Student: A phenylalanine sits among charged neighbours on a helix of our target, a pyridoxamine 5'-phosphate oxidase family protein from Leptotrichiaceae. What suits such a surface?

The target is MDIKKEFETIMKDQAQIALATSVNDIPNVRITNFFYCGDSKALFFGSAKNSKKIEEFASNSHVAFTTVPKNESKYVRAQGIIKKSEKTVYDVKEAFVAKNPKMEFIIDNFGDNLDLFEIPLSEVTVTLENQEVHKLKL

The starting minibinder is RKITLNITAKEFDLIAFSLTIIAWLLDPDDGPYDPAKYLTPEQFRLLHIILDQLDDHYRILKKENGGDEEFFFTDEPVSVEIDLDQ

In silico complex, binder last:
């Protein structure tokens, strides 16, 4: 069994994460589109400027997520430190559009009002069929 | 039922742009306004059905016109179909 390959397949095929934040011990969670870059070992997502989640990240950069399966029981969970990327959504447009074609309109027309965030990953938890759980160091 | 919009490229862009702004302002998780104060549940559902299909049409139209964003500032005619029963 190749857990790294299972991880890479999940991160490629699943389109969304549920991203957990907390401020003063009060948690929040929301769904967002993402892509994972194997070369940088980081998860990326865009956010509109002045969204509520950006204020949460500024208050507490510790986050967690799960991928959201669409037609299977496999998923990836991780914790990390979120940061605003030095890249723009324009720099990574092809990756977003390959995963969600609807991002082409959004980036083309609203890219100046989007910030790019990244979550560098060092260890992830991969859950496979029948609740088979593996930890994977990246 | 399906509807067809027979409009110009710049009218298409304006419609899609405007609905995107409304969808962001009324986003229940991140937007500044409570959607329930402005739209019925059916209107909110319809907003997203229409917008999702306009995003699809944008990508198709851009590809058909050489990937050129400047197409969406022209008076060139476009015909886009939206399926309201999705």
């Amino acid at each position: 069994m190749d857990i790294k390959k299972e991880f890479e397949t999940i991160m490629k095929d699943q389109a969304q994460i549920a991203l957990a934040t907390s401020v003063n011990d009060i948690p929040n969670v929301r769904i967002t589109n993402f892509f994972y870059c194997g070369d940088s070992k980081a998860l990326f997502f865009g956010s509109a400027k002045n969204s509520k989640k950006i204020e949460e990240f500024a208050s507490n950069s510790h986050v967690a997520f799960t991928t959201v399966p669409k037609n299977e029981s496999k998923y990836v969970r991780a914790q990390g430190i979120i940061k605003k990327s030095e890249k723009t959504v324009y720099d990574v447009k092809e990756a977003f559009v390959a995963k969600n074609p609807k991002m082409e309109f959004i980036i083309d027309n609203f890219g100046d009002n989007l910030d790019l965030f990244e979550i560098p990953l060092s260890e992830v938890t991969v859950t496979l069929e029948n609740q088979e759980v593996h930890k994977l160091k990246l | 039922r399906k509807i067809t919009l027979n409009i110009t490229a710049k009218e298409f862009d304006l419609i899609a742009f405007s609905l995107t702004i409304i969808a962001w302002l009324l986003d229940p998780d991140d937007g500044p306004y409570d959607p329930a104060k402005y739209l019925t549940p059916e209107q909110f559902r319809l907003l997203h059905i229409i917008l999702d299909q306009l995003d699809d049409h944008y990508r198709i139209l851009k590809k058909e016109n050489g990937g050129d964003e400047e197409f969406f500032f022209t008076d060139e005619p476009v015909s886009v179909e939206i399926d309201l029963d999705q």

Tutor: Every structure and binding effect here is computed, with nothing measured in a laboratory. We compare each mutant with the baseline, the best design so far. The start has no reliable pose, so its contacts are unknown.

Student: Is the binder's loop mutant Asp29Glu/Pro32Lys predicted to bind worse?

Tutor: Yes, worse. It also lacks a reliable pose, so contacts offer no explanation.

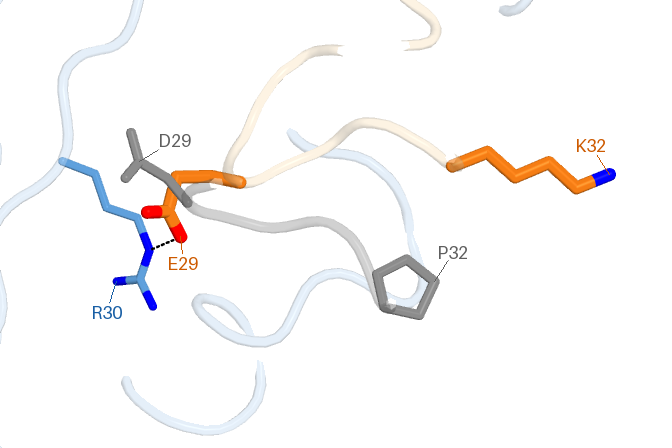
Asp29Glu/Pro32Lys with target Arg30, showing old side chains gray, new ones orange and target residues blue. In every panel, a dashed line is a polar contact in that particular model; the text goes by what most predictions agree on, which may be fewer bonds.

Student: Does Asp13Leu/Phe17Lys/Glu69Tyr, in the first and third helices, disrupt modelled association?

Tutor: No, it greatly promotes it and becomes the baseline. A pose emerges: Leu13 grazes target Phe105 and Asn109, Lys17 lies against both plus Phe110, and Tyr69 meets Asp108 and hydrogen-bonds to Asn109. Shedding two acids may help near Asp108, but no mutation earns individual credit.

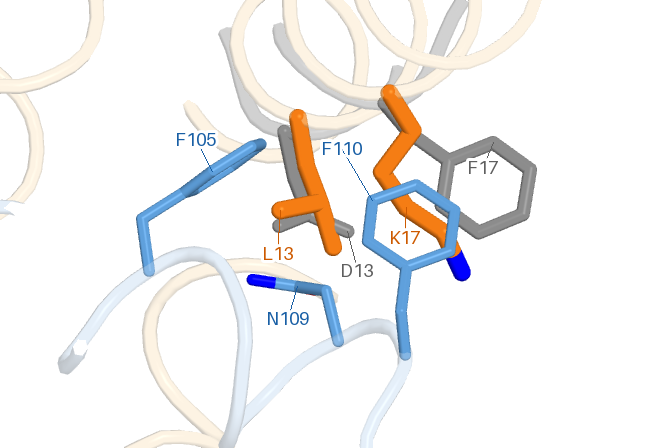
Phe17Lys and Asp13Leu with target Phe105, Asn109 and Phe110.

Student: Binder Thr20 touches both phenylalanines, while second-helix Tyr58 touches Glu104 and Phe105 and hydrogen-bonds to Asp108. Does Leu13Gln/Thr20Trp/Tyr58Met improve predicted binding?

Tutor: No, it is far worse, with no dependable pose. Tryptophan may crowd the phenylalanines, and methionine lacks tyrosine's hydroxyl.

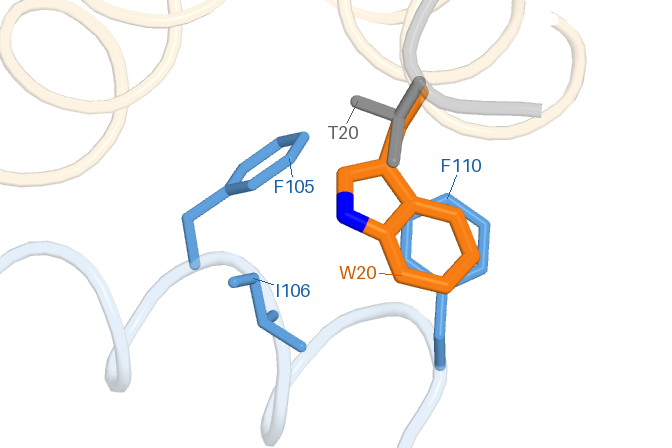
Thr20Trp with target Phe105, Ile106 and Phe110.

Student: Binder Asp30 touches Ser51 and pairs with Arg30 and Lys53; Asp55 touches Lys102. Should Asp30Glu/Asp55Lys/Tyr58Gln bind worse?

Tutor: Yes, far worse in the model. Glu30 keeps only the Arg30 salt bridge, Lys55 shifts to Phe105, and Gln58 hydrogen-bonds to Asn109 but abandons Glu104 and Asp108. Any of these could contribute.

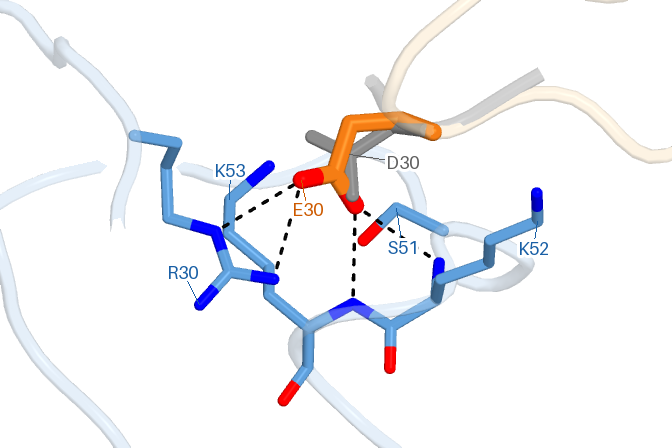
Asp30Glu with target Arg30, Ser51, Lys52 and Lys53.

Student: Does Asp55Gln alone, at that Lys102 contact, disrupt association?

Tutor: No, predicted association is about unchanged, so the baseline stays. Gln55 trades Lys102 for Phe105, suggesting the negative charge is dispensable.

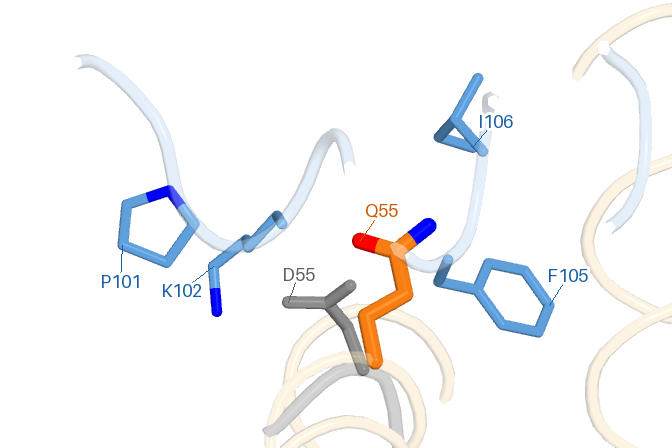
Asp55Gln with target Pro101, Lys102, Phe105 and Ile106.

Student: Does Lys17Phe/Tyr58Glu, altering two of Phe105's partners, make the binder stick better?

Tutor: No, predicted binding is far worse and the pose becomes uncertain. Glu58 would bring an acid beside Glu104 and Asp108, though Phe17 may also cost something.

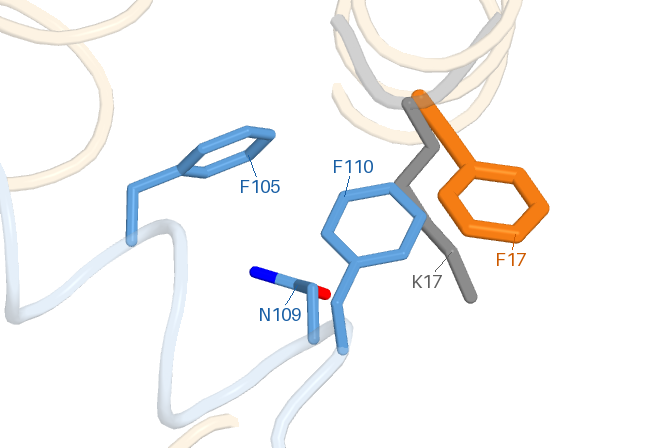
Lys17Phe overlaid on the baseline pose, with target Phe105, Asn109 and Phe110.

Student: Lys17 spans Phe105, Asn109 and Phe110. Will Lys17Arg bind worse?

Tutor: No, about equally in the prediction, and we keep lysine. Arg17 retains Asn109 and Phe110, so either long, basic side chain seems acceptable.

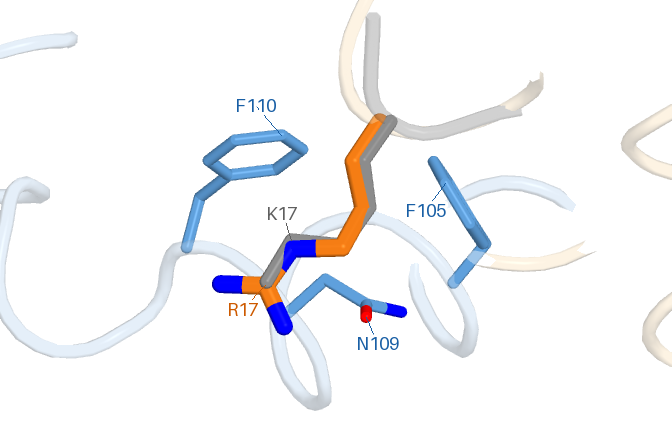
Lys17Arg with target Phe105, Asn109 and Phe110.

Student: Does Asp55Tyr, again beside Lys102, disrupt association?

Tutor: No, modelled association is promoted, and this is the new baseline. Tyr55 keeps Lys102 and adds Phe105 and Ile106, although binder Thr20 loses Phe105. The ring probably covers hydrophobic surface that aspartate misses and glutamine only partly reaches.

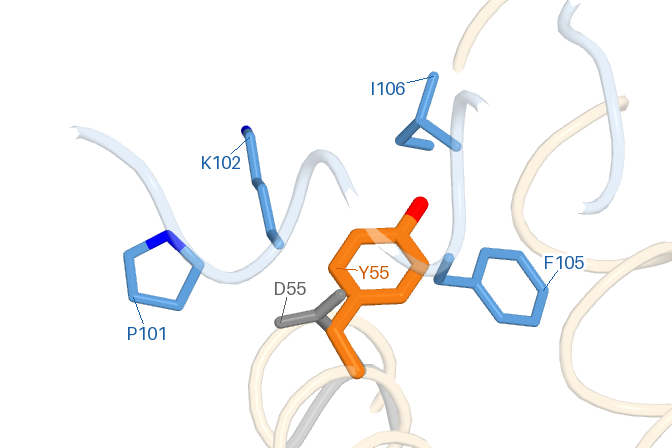
Asp55Tyr with target Lys102, Phe105 and Ile106.

Student: Thr20 now touches only Phe110, and Tyr58 still bonds to Asp108. Does Thr20Ser/Tyr58Glu improve binding?

Tutor: No, it is predicted to be far worse, without a trustworthy pose. Both Glu58 mutants are consistent with charge repulsion, but neither isolates it.

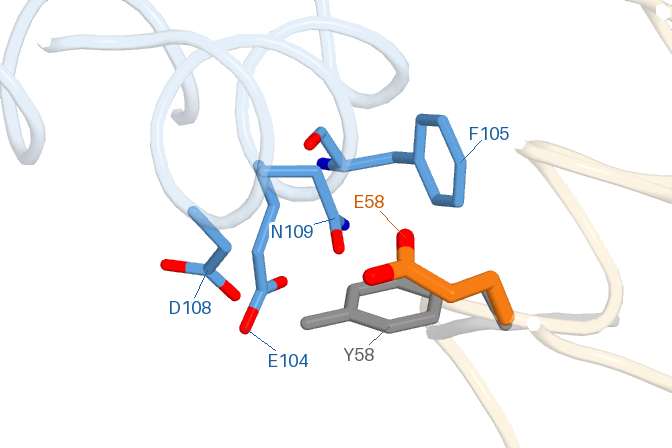
Tyr58Glu overlaid on the baseline pose, with target Glu104, Phe105, Asp108 and Asn109.

Student: Binder Lys17 and Ile21 touch Phe110, and Gly31's backbone bonds to Lys52. Will Lys17Asp/Ile21Glu/Gly31Ala bind worse?

Tutor: Yes, the prediction is worse. Both acids meet Phe110, probably a poor setting for carboxylates. Ala31 only brushes Lys52, and binder Asp30 loses its bridge to Arg30.

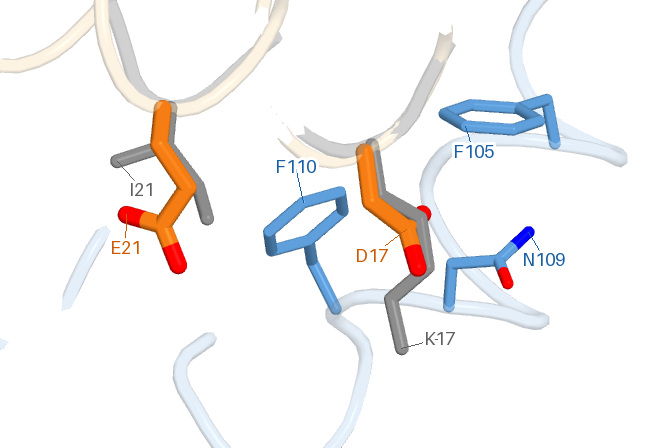
Lys17Asp and Ile21Glu with target Phe105, Asn109 and Phe110.

Student: Binder Trp24 contacts Ala48, Ile106 and Phe110; Tyr55 covers Lys102, Phe105 and Ile106. Does Trp24His/Tyr55Asp disrupt association?

Tutor: Yes, in the model it does. His24 makes no lasting contact, and Asp55 reaches only Lys102. Undoing the earlier gain at 55 could suffice to explain it.

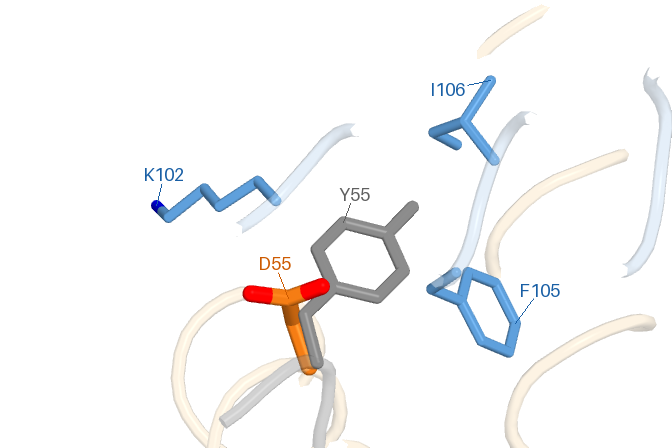
Tyr55Asp with target Lys102, Phe105 and Ile106.

Student: Binder Asp29 skims Arg30 and Lys52, Thr20 meets Phe110, and Tyr58 bonds to Asp108. Does Thr20Leu/Asp29Tyr/Tyr58His stick better?

Tutor: No, far worse by prediction. Leu20 adds Phe105, but Tyr29 only skims Lys52, and His58 loses Glu104 and the Asp108 hydrogen bond. Histidine may be too short, though the causes are entangled.

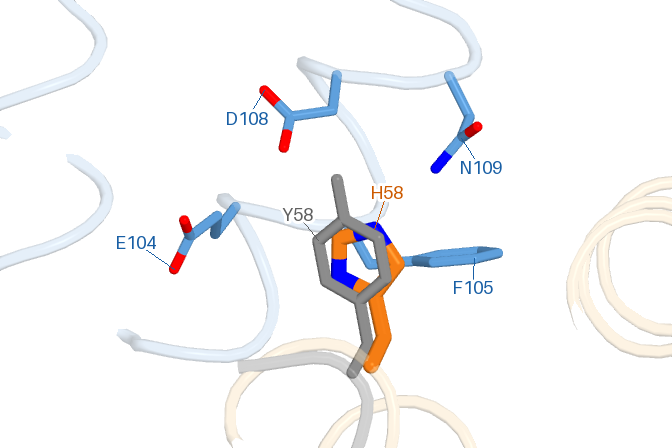
Tyr58His with target Glu104, Phe105, Asp108 and Asn109.

Student: Is Trp24Tyr, at the Ala48, Ile106 and Phe110 contact, expected to bind worse?

Tutor: No, about equally, and tryptophan stays. Tyr24 keeps only Ala48, so the other two contacts appear expendable.

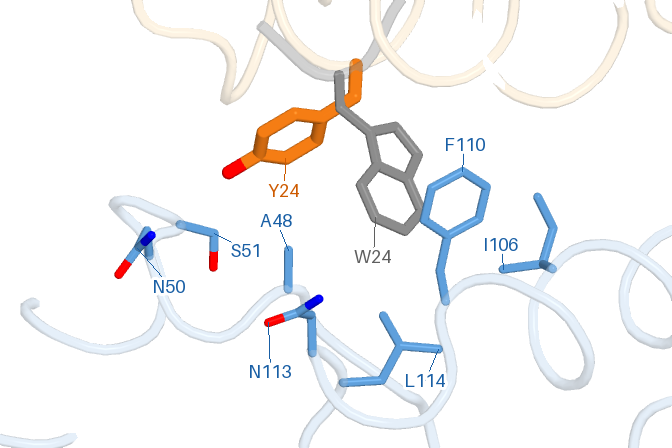
Trp24Tyr with target Ala48, Ile106, Phe110 and neighbours.

Student: Binder Arg59 touches Glu104 and bonds to Pro101's backbone, while Asp29 skims Arg30. Does Asp29Glu/Arg59Tyr disrupt association?

Tutor: No, predicted association improves, and both mutations enter the baseline. Tyr59 rests on Val97, Pro101 and Glu104. Glu29 takes over the Arg30 salt bridge from binder Asp30, despite nearing the like-charged Glu56. Extra hydrophobic cover and longer reach may both help.

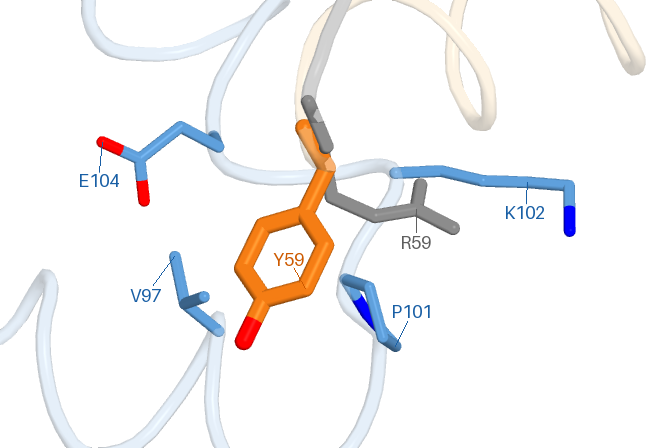
Arg59Tyr with target Val97, Pro101, Lys102 and Glu104.

Student: Tyr59 has those three partners, Tyr69 bonds to Asn109, and Lys17 spans Asn109 and both phenylalanines. Does Lys17Pro/Tyr59Phe/Tyr69Leu improve binding?

Tutor: No, computed binding is worse. Phe59 keeps all three contacts, but Leu69 disengages and Pro17 loses Asn109. Proline may also distort the first helix.

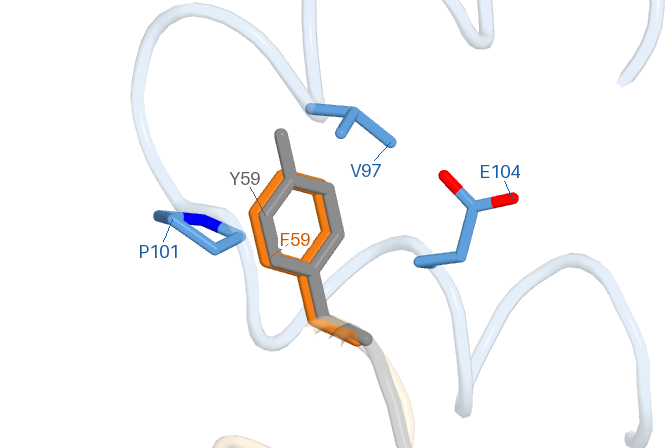
Tyr59Phe with target Val97, Pro101 and Glu104.

Student: Binder Asp56 pairs with Lys102, while Tyr55 and Tyr59 reach Ile106 and Val97, respectively. Will Tyr55Leu/Asp56Glu/Tyr59Ile bind worse?

Tutor: Yes, worse in the prediction. Glu56 keeps the salt bridge, but Leu55 loses Ile106, and Ile59 exchanges Val97 and Glu104 for Lys102. Smaller hydrophobic side chains seem to lack the rings' reach.

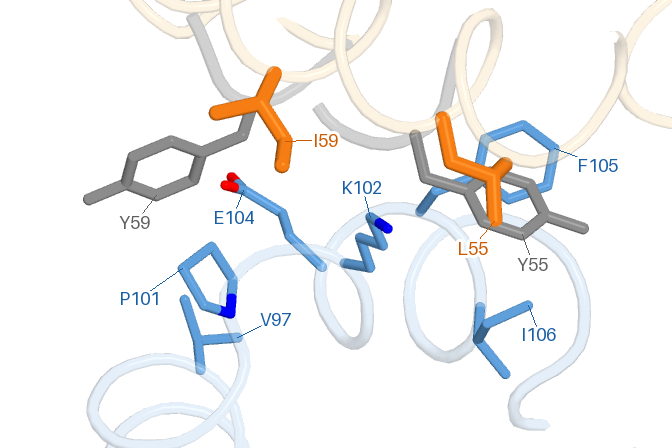
Tyr55Leu and Tyr59Ile with target Val97, Pro101, Lys102, Glu104, Phe105 and Ile106.

Student: With Lys17 on the phenylalanines and Asn109, and Tyr59 on Val97, Pro101 and Glu104, does Lys17Thr/Tyr59Arg disrupt association?

Tutor: Yes, modelled association suffers. Thr17 keeps lysine's partners, but Arg59 holds only Pro101, and the Arg30 bridge passes from Glu29 back to binder Asp30. This hints that Tyr59 matters, without isolating it.

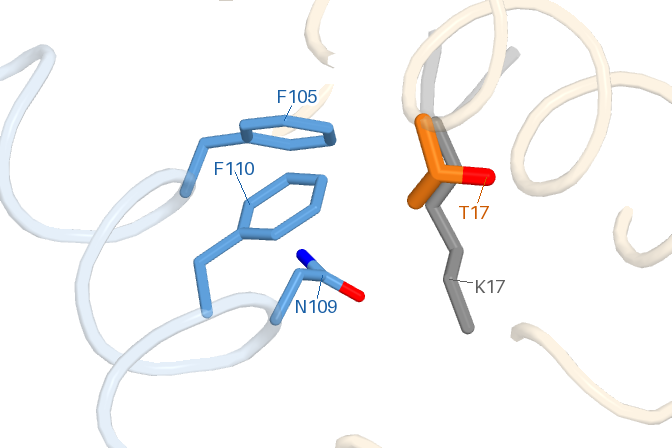
Lys17Thr with target Phe105, Asn109 and Phe110.

Student: Which design comes out best?

Tutor: The one carrying Asp13Leu/Phe17Lys/Asp29Glu/Asp55Tyr/Arg59Tyr/Glu69Tyr, predicted to bind far better than the start, with a confident interface.

Its sequence is RKITLNITAKEFLLIAKSLTIIAWLLDPEDGPYDPAKYLTPEQFRLLHIILDQLYDHYYILKKENGGDYEFFFTDEPVSVEIDLDQ

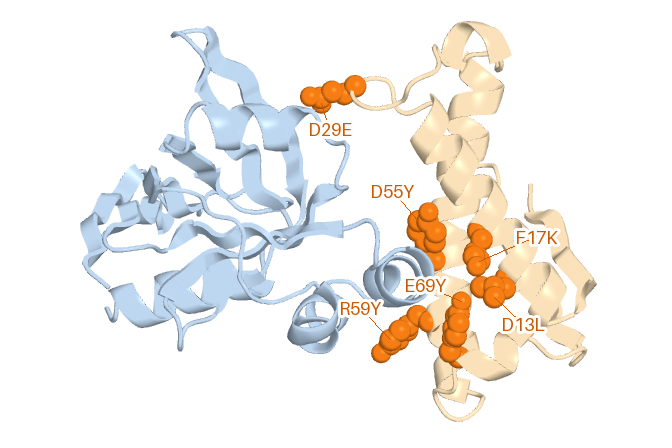
The final complex, with target pale blue, binder pale orange and mutated side chains as orange spheres.

Student: What does this target want from a binder?

Tutor: The predictions favor covering target Phe105 and Phe110 with binder Ala16, Thr20, Ile21, a long basic residue at 17 and tryptophan or tyrosine at 24. They favor tyrosines at 55 for Lys102, Phe105 and Ile106, at 59 for Val97 and Pro101, and at 58 and 69 for hydrogen bonds to Asp108 and Asn109. Only Tyr55's benefit is isolated.

Around that core, the model matches charges: binder Glu29 with Arg30, Asp52 and Asp56 with Lys102, and Lys62 with Glu104 and Asp108. Binder Asp30 hydrogen-bonds to the target loop around Ser51.

The predictions discourage acids against Phe110, proline at 17, smaller side chains at 55 and 59, and especially replacing Tyr58. Every mutant lacking that tyrosine fares far worse, though each carries other mutations too.